User: The target is a pentapeptide repeat-containing protein from Candidatus Uhrbacteria, possibly just one domain of it.

Its sequence is: MAGGSVHLRSFSDCRFVRCIFSGCDLTGSTFSDCTFEQCDLSGVKLVDCGLRQVRFVRSKLLGVDFTRCTINFFALSFDDCLVESCNFSGLPMKGTKFLDSIVRECVFGRTNLSKSSFERTDLSDSVFHDANLSEADFSRAKNYAICPTTNKVAKAKFSLPEAVSLLRGLDIELE

The starting binder, an 80-residue minibinder, is: GKRDRDAYYRAQLRDYKRMRRETKEARVYLKRLLARMERSGKYSKEAVDMVKLFIDQSVEQLVDLKREKREAKEEYERAN

Here is the predicted structure of the unmutated complex.
Amino acid sequence: MAGGSVHLRSFSDCRFVRCIFSGCDLTGSTFSDCTFEQCDLSGVKLVDCGLRQVRFVRSKLLGVDFTRCTINFFALSFDDCLVESCNFSGLPMKGTKFLDSIVRECVFGRTNLSKSSFERTDLSDSVFHDANLSEADFSRAKNYAICPTTNKVAKAKFSLPEAVSLLRGLDIELE
Amino acid sequence: GKRDRDAYYRAQLRDYKRMRRETKEARVYLKRLLARMERSGKYSKEAVDMVKLFIDQSVEQLVDLKREKREAKEEYERAN
């Protein structure tokens, strides 16, 4: 399906391996219980696209706007992925996992990420604004900048030394 | 090859050593900070509690790092 258009199609229980979807127009398509392994999904168009229990493994996603997806049963995960310049704003992403990944220059504005995981993930230049990060796991995550007064961080797990960065938002002198 | 696996494992060991050192140094820093905050009495309960939480979470963090180091060694020895 590399470089083509996939319009109004339903994929269930599919495993896509080493596929190039870059620039593909997936408008109106639905993926349920699908896995993308070693795929390039950079620049895919997701207007009215359903992502329902979709797993990305060792895949590359550059410049993808997920805000255009349908939200019913929206669920995805990332394992060992490069996720760069993607927009996840306003999405219901409770329990979503970004594991062992590079999540760079992404936007999580007003995103529900409660009980999510960013374990061992590099969050360079990613923005969290008015996000719900309650009970999220940032163990061994790095390069994040999270303001604890504009994001909900109750019971979230953080690792040292990176966790010290949150104290700057609490008006503490951190010599 | 074996040379590549050895280099990868040595890099893992360097990462473990660095992470453990940085964690311990940050924990010492936070304990000193906490003592200063409590002596001054000018900080909110929320601020004090967050510092205490990070100190507490660092205990589990060091245990996890030690376990991961052990697992990396076992995997390396199985491949060689």

What is the site like?

Model: It lies toward the target's C-terminus, where a helical stretch carrying Pro161, Ala163, Leu166 and Leu167 is flanked by loops bearing Arg140, Phe158, Leu160 and Ile172. The binder meets it with two helices. All structures and binding effects here are computed predictions, not measurements.

Each round's swaps are made in the binder and judged against the reference, the best design so far.

User: What does Tyr29Ile + Gln57Phe do?

Model: Predicted affinity decreases sharply. In the reference, Tyr29 on helix 1 hydrogen-bonds to the backbone of target Glu175, and Gln57 on helix 2 to that of target Ala156 and Phe158. Neither new side chain can make such bonds, which may be the cause, but the variant has no reliable pose to inspect.

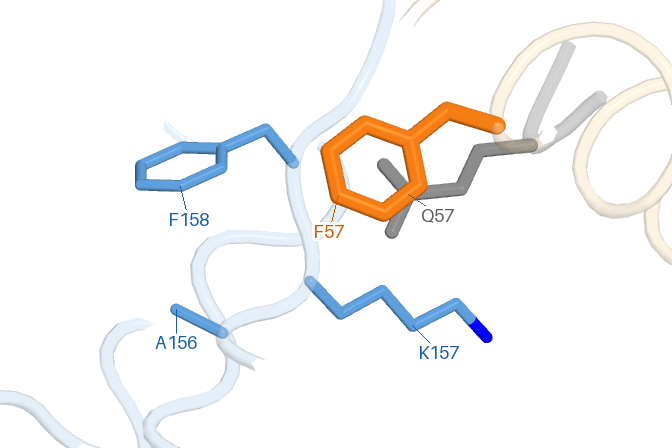
Gln57Phe beside target Ala156, Lys157 and Phe158, with the old side chain gray, the new one orange and target residues blue. Only one of the repeated predictions is pictured each time, with dashes for its possible hydrogen bonds; a bond that most other predictions lack is treated as absent in the text.

User: And Tyr29Met + Leu33Lys + Phe54Trp?

Model: The calculation strongly disfavors it, and cannot place the binder with confidence. Tyr29 loses its hydroxyl, a charge replaces the leucine resting on target Ile172, and a larger ring must fit where Phe54 meets target Phe158, Ala163, Leu166 and Leu167. Any of these could be responsible.

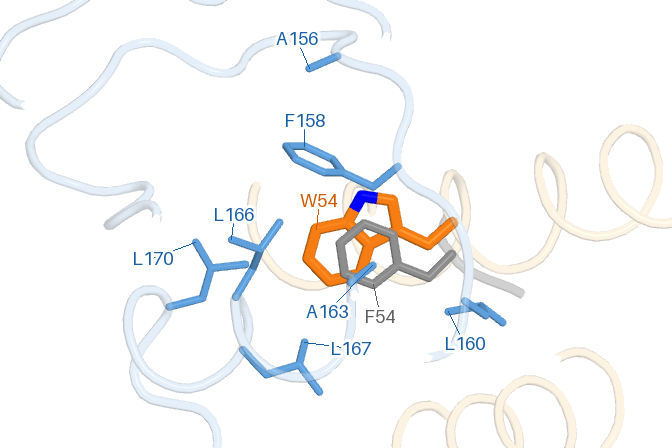
Phe54Trp among target Phe158, Ala163, Leu166 and Leu167.

User: How about Met19Gln + Thr23Asn?

Model: This pair underperforms in silico. On helix 1, Met19 lies against target Arg140, whereas glutamine only grazes it; position 23 just brushes target Leu160 either way. Binder Glu60 also loses its salt bridge to target Lys157. The looser packing may contribute.

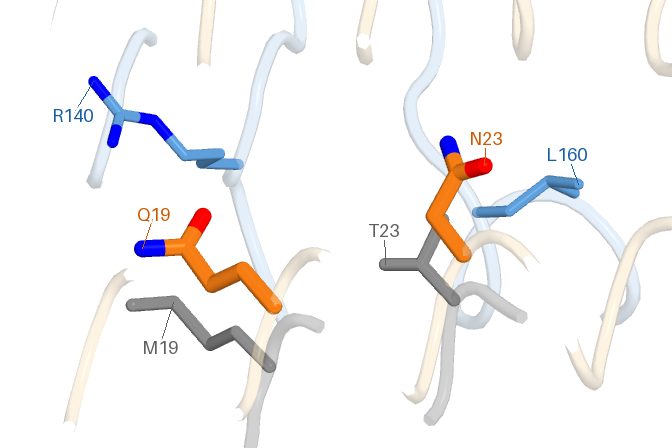
Met19Gln + Thr23Asn with target Arg140 and Leu160.

User: What happens with Ala26Asn + Tyr29Phe + Glu60Asp?

Model: It is predicted to be very harmful, and no dependable pose emerges. Ala26 sits against target Leu160 and Pro161, where a larger, polar asparagine may fit poorly. Phenylalanine lacks the hydroxyl of Tyr29, and aspartate has less reach toward target Lys157. Their effects cannot be separated.

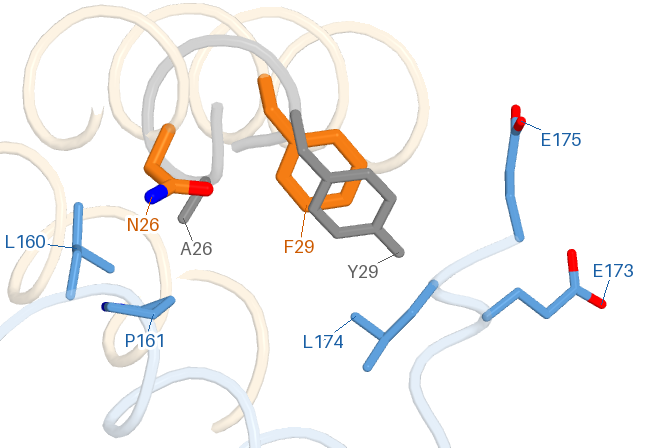
Ala26Asn + Tyr29Phe with target Leu160, Pro161 and Glu175.

User: What about Met19Arg + Glu60Arg?

Model: Predicted affinity is essentially unchanged. Arg19 still packs against target Arg140 despite their like charges, while Arg60 finds no steady partner. The salt bridges from Glu60 to target Lys157 and from Glu68 to target Arg140 vanish, as do Phe54's contact with target Phe158 and Gln57's bond to target Ala156. The contacts do not explain why this costs so little.

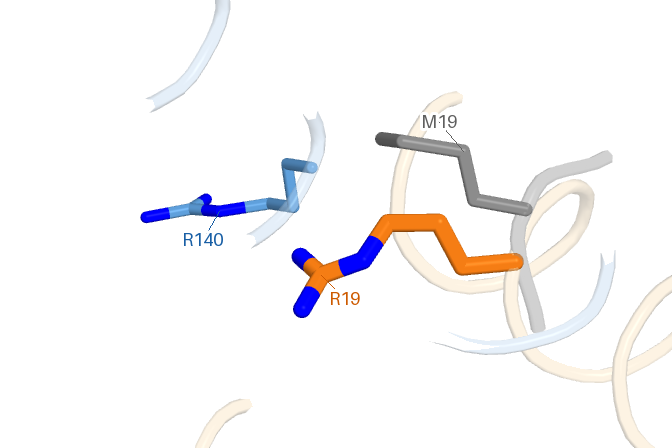
Met19Arg next to target Arg140.

User: How does Glu46Asp + Phe54Tyr fare?

Model: It underperforms badly in silico, with no trustworthy pose. Glu46 on helix 2 only skims target Leu170, so suspicion falls more on Tyr54, which would push a hydroxyl into a hydrophobic pocket. That remains an inference.

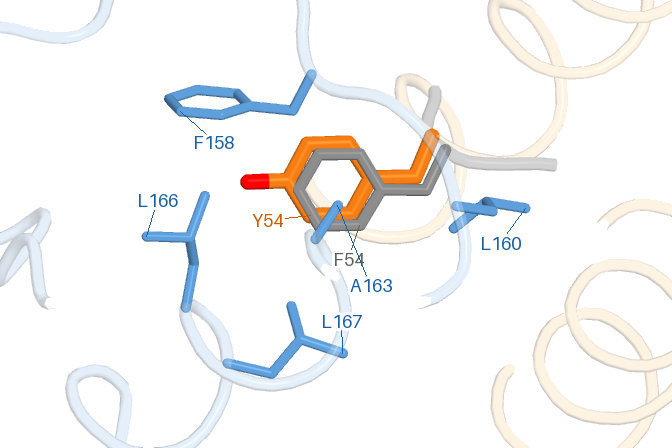
Phe54Tyr among target Phe158, Ala163, Leu166 and Leu167.

User: And Phe54Leu + Gln61Glu?

Model: The calculation favors this pair, and it becomes the reference. Leu54 keeps contact with target Ala163 and Leu167, though not Phe158 or Leu166. On helix 2, Gln61 packs on target Ser159 and Leu160 and bonds to the latter's backbone; Glu61 instead forms a salt bridge with target Arg140 and a hydrogen bond to Ser159. An easier fit at 54, the new charge pair or both could account for the gain.

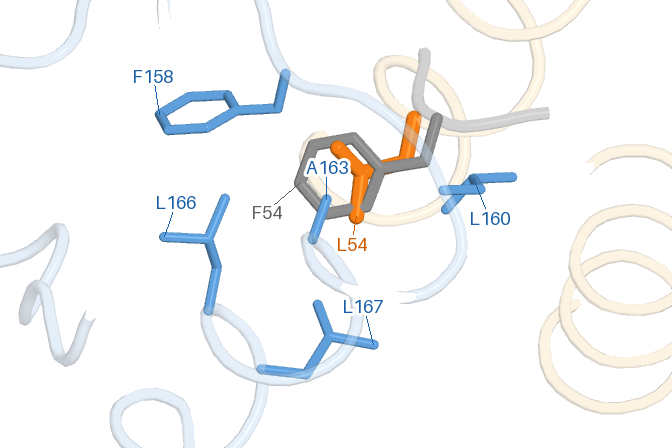
Phe54Leu among target Phe158, Ala163, Leu166 and Leu167.

User: What comes of Glu46Gln + Gln57Glu?

Model: Predicted affinity decreases. Gln46 stays against target Leu170 and adds a hydrogen bond to the backbone of target Pro148, while Tyr29 gains contact with target Leu174. Glu57 lies against target Lys157 and keeps the backbone bond to Phe158, but loses the one to Ala156. Glutamine both donates and accepts hydrogen bonds, whereas charged glutamate only accepts, which plausibly explains the drop.

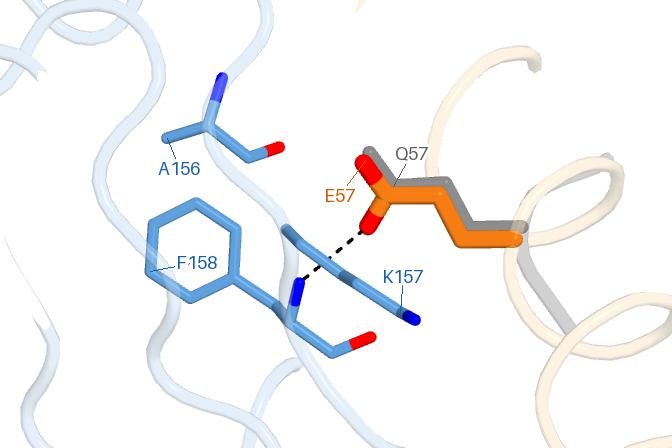
Gln57Glu beside target Ala156, Lys157 and Phe158.

User: What does Ala47Ser + Lys69Ser do?

Model: It is predicted to be helpful, and both swaps are carried forward. Ser47 on helix 2 keeps alanine's contact with target Ile172 and adds a hydrogen bond to target Asp171. Elsewhere, binder Tyr43 settles against Asp171 and Thr23 bonds to the backbone of target Leu160, while Asp64 loses a salt bridge to target Lys157. Position 69 has no steady target contact before or after, so Ser47 is the likelier contributor, though it is not isolated.

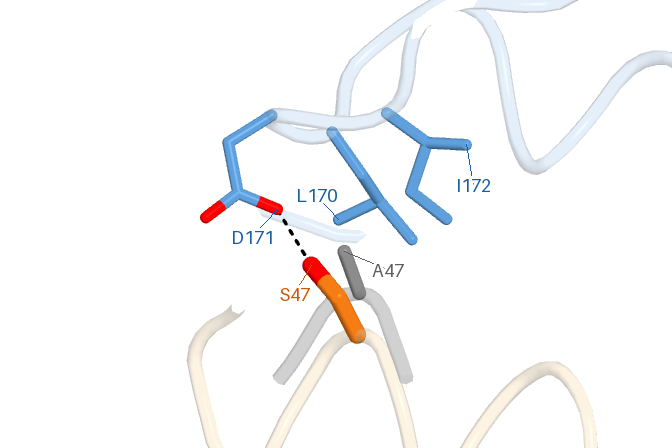
Ala47Ser beside target Leu170, Asp171 and Ile172.

User: And Ser47Ala + Ser58Gly?

Model: This is predicted to be harmless but no help, so the reference stays. Ala47 still touches target Ile172, but the bond to target Asp171 goes, along with Tyr43's contact there. Gly58 hardly reaches target Leu160, which Ser58 rests on. The even result cautions against crediting the previous gain to the Ser47 hydrogen bond alone.

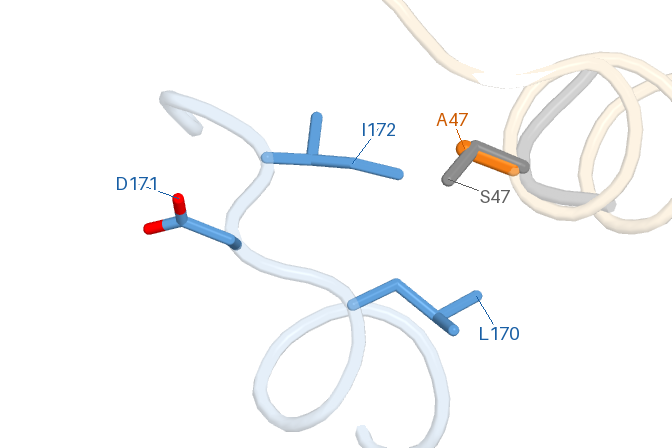
Ser47Ala beside target Leu170, Asp171 and Ile172.

User: How about Glu46Gln + Glu61Phe + Ala72Leu?

Model: This outperforms the reference in silico and replaces it. Phe61 trades the salt bridge with target Arg140 for packing against Arg140 and Ser159; an aromatic ring can lie favorably along an arginine. Gln46 rests on target Leu170, where Glu46 has no steady contact in the outgoing reference. Position 72 has no lasting target partner either way. Glu46Gln also appears in a disfavored pair, which may point to Phe61, but the credit is uncertain.

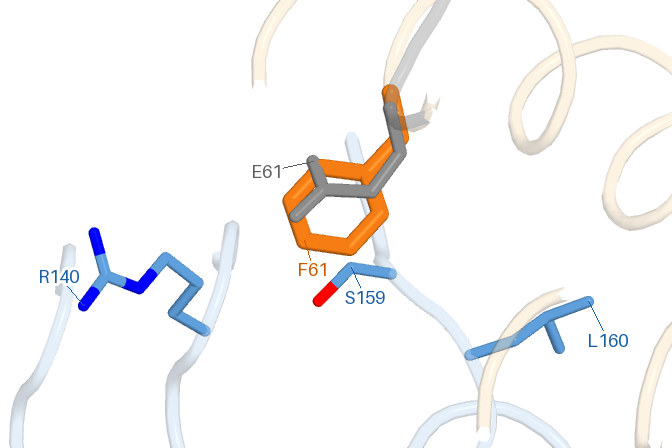
Glu61Phe with target Arg140, Ser159 and Leu160.

User: What happens with Ser47Tyr + Leu54Trp + Phe61Tyr?

Model: Predicted affinity decreases steeply, and the pose becomes uncertain. Every swap adds bulk: at 47 beside target Asp171 and Ile172, at 54 against target Phe158 and Ala163, and at 61 by target Arg140. Crowding is a reasonable guess, especially as both designs carrying Trp54 fare poorly.

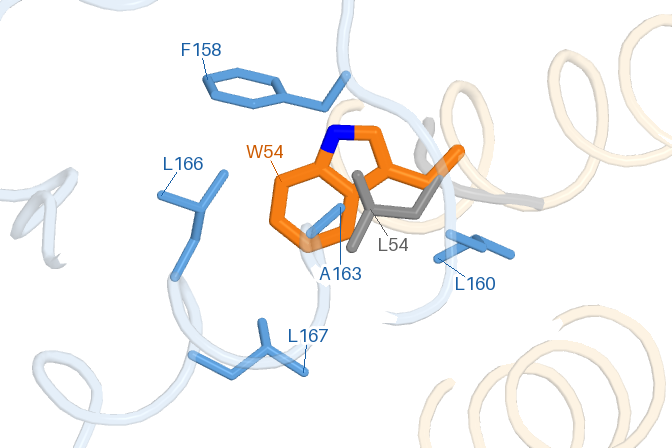
Leu54Trp among target Phe158, Ala163, Leu166 and Leu167.

User: And Glu22Ser + Leu30Val + Glu60Leu?

Model: The calculation disfavors it. On helix 1, Ser22 and Val30 retain their predecessors' contacts with target Pro161 and Leu160, respectively, and position 60 has no steady contact before or after. Leu54 gains contact with Leu160, but binder Ser44 loses its backbone bond to target Asp171 and Gln46 leaves target Leu170. The shorter side chains may shift how the binder sits.

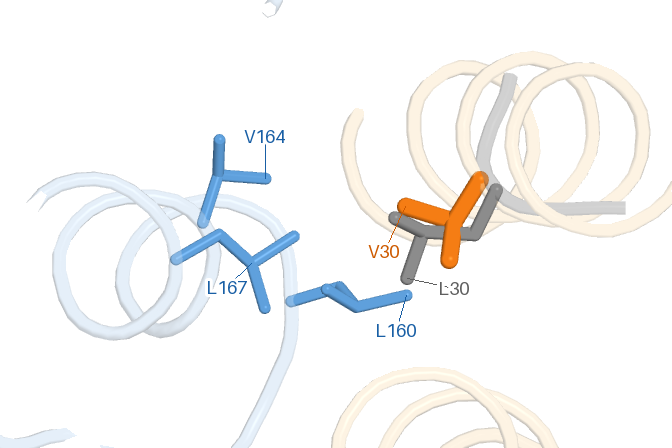
Leu30Val with target Leu160, Val164 and Leu167.

User: What about Glu22Leu + Glu68Asn?

Model: It is predicted to be harmful. Leu22 packs against target Pro161 as glutamate does, while neutral Asn68 on helix 2 gives up the salt bridge to target Arg140. That loss could matter, but the bridge also disappears with Met19Arg + Glu60Arg at no net cost, so the swap at 22 may be involved.

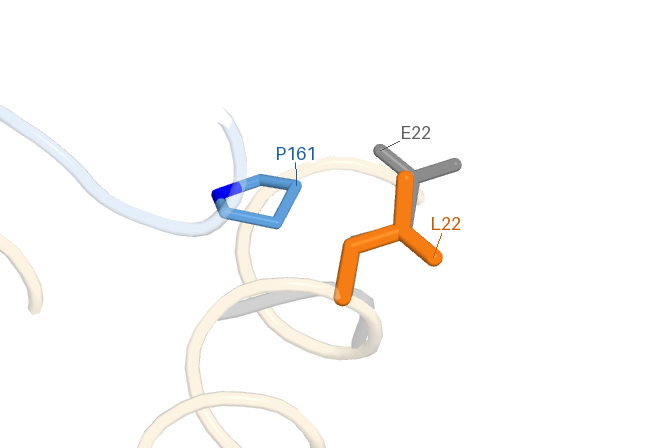
Glu22Leu next to target Pro161.

User: How does Met50Lys + Gln57Leu fare?

Model: It is heavily disfavored by the calculation, leaving no credible pose. Met50 on helix 2 nestles among target Pro148, Leu167 and Leu170, where burying a lysine's charge is probably costly. Leucine also cannot replace Gln57's hydrogen bonds to the backbone of target Ala156 and Phe158. Either swap might be enough.

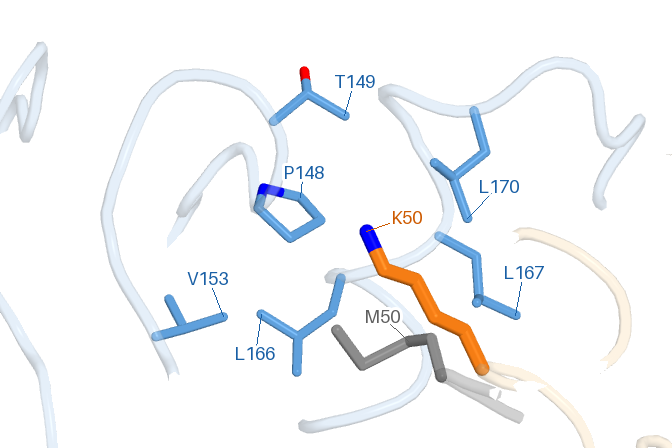
Met50Lys among target Pro148, Leu167 and Leu170.

User: Which design is best overall?

Model: It is the reference set by Glu46Gln + Glu61Phe + Ala72Leu. Relative to the start, it carries Glu46Gln + Ala47Ser + Phe54Leu + Gln61Phe + Lys69Ser + Ala72Leu. It far outperforms the start in silico, with a confidently predicted interface.

Its sequence is: GKRDRDAYYRAQLRDYKRMRRETKEARVYLKRLLARMERSGKYSKQSVDMVKLLIDQSVEFLVDLKRESRELKEEYERAN

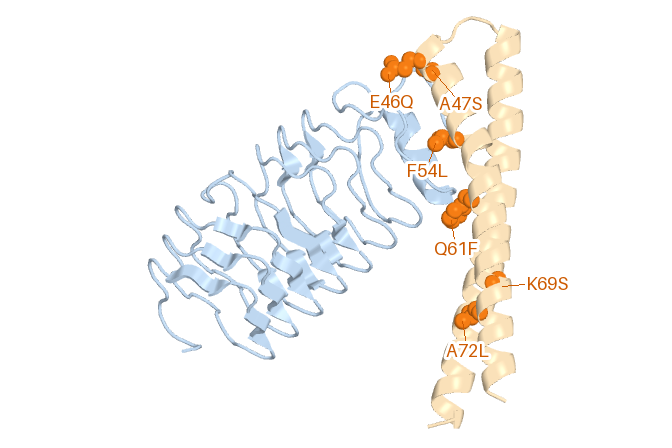
The whole final complex, with the target pale blue, the binder pale orange and side chains that differ from the start as orange spheres.

User: What does this target want from a binder?

Model: The predictions favor a hydrophobic core of modest side chains. Binder Met50, Val51 and Leu54 cover the patch around target Phe158, Ala163, Leu167 and Leu170. Ala26 and Leu30 meet target Leu160, while Leu33, Met37 and Tyr43 gather around target Ile172.

Around that core, they favor keeping binder Gln57 and Tyr29, which hydrogen-bond to the target's backbone; every design replacing either does worse. Position 47 suits a small residue, serine or alanine. Near target Arg140, position 61 accommodates glutamate or, in the best design, phenylalanine, and Glu68 may help. The salt bridge from binder Glu60 to target Lys157 appears dispensable.

The predictions argue against tryptophan or tyrosine at binder position 54, lysine at 33 or 50, and added bulk at 26 or 47. Since no swap is made alone, each of these preferences is inferred from combinations.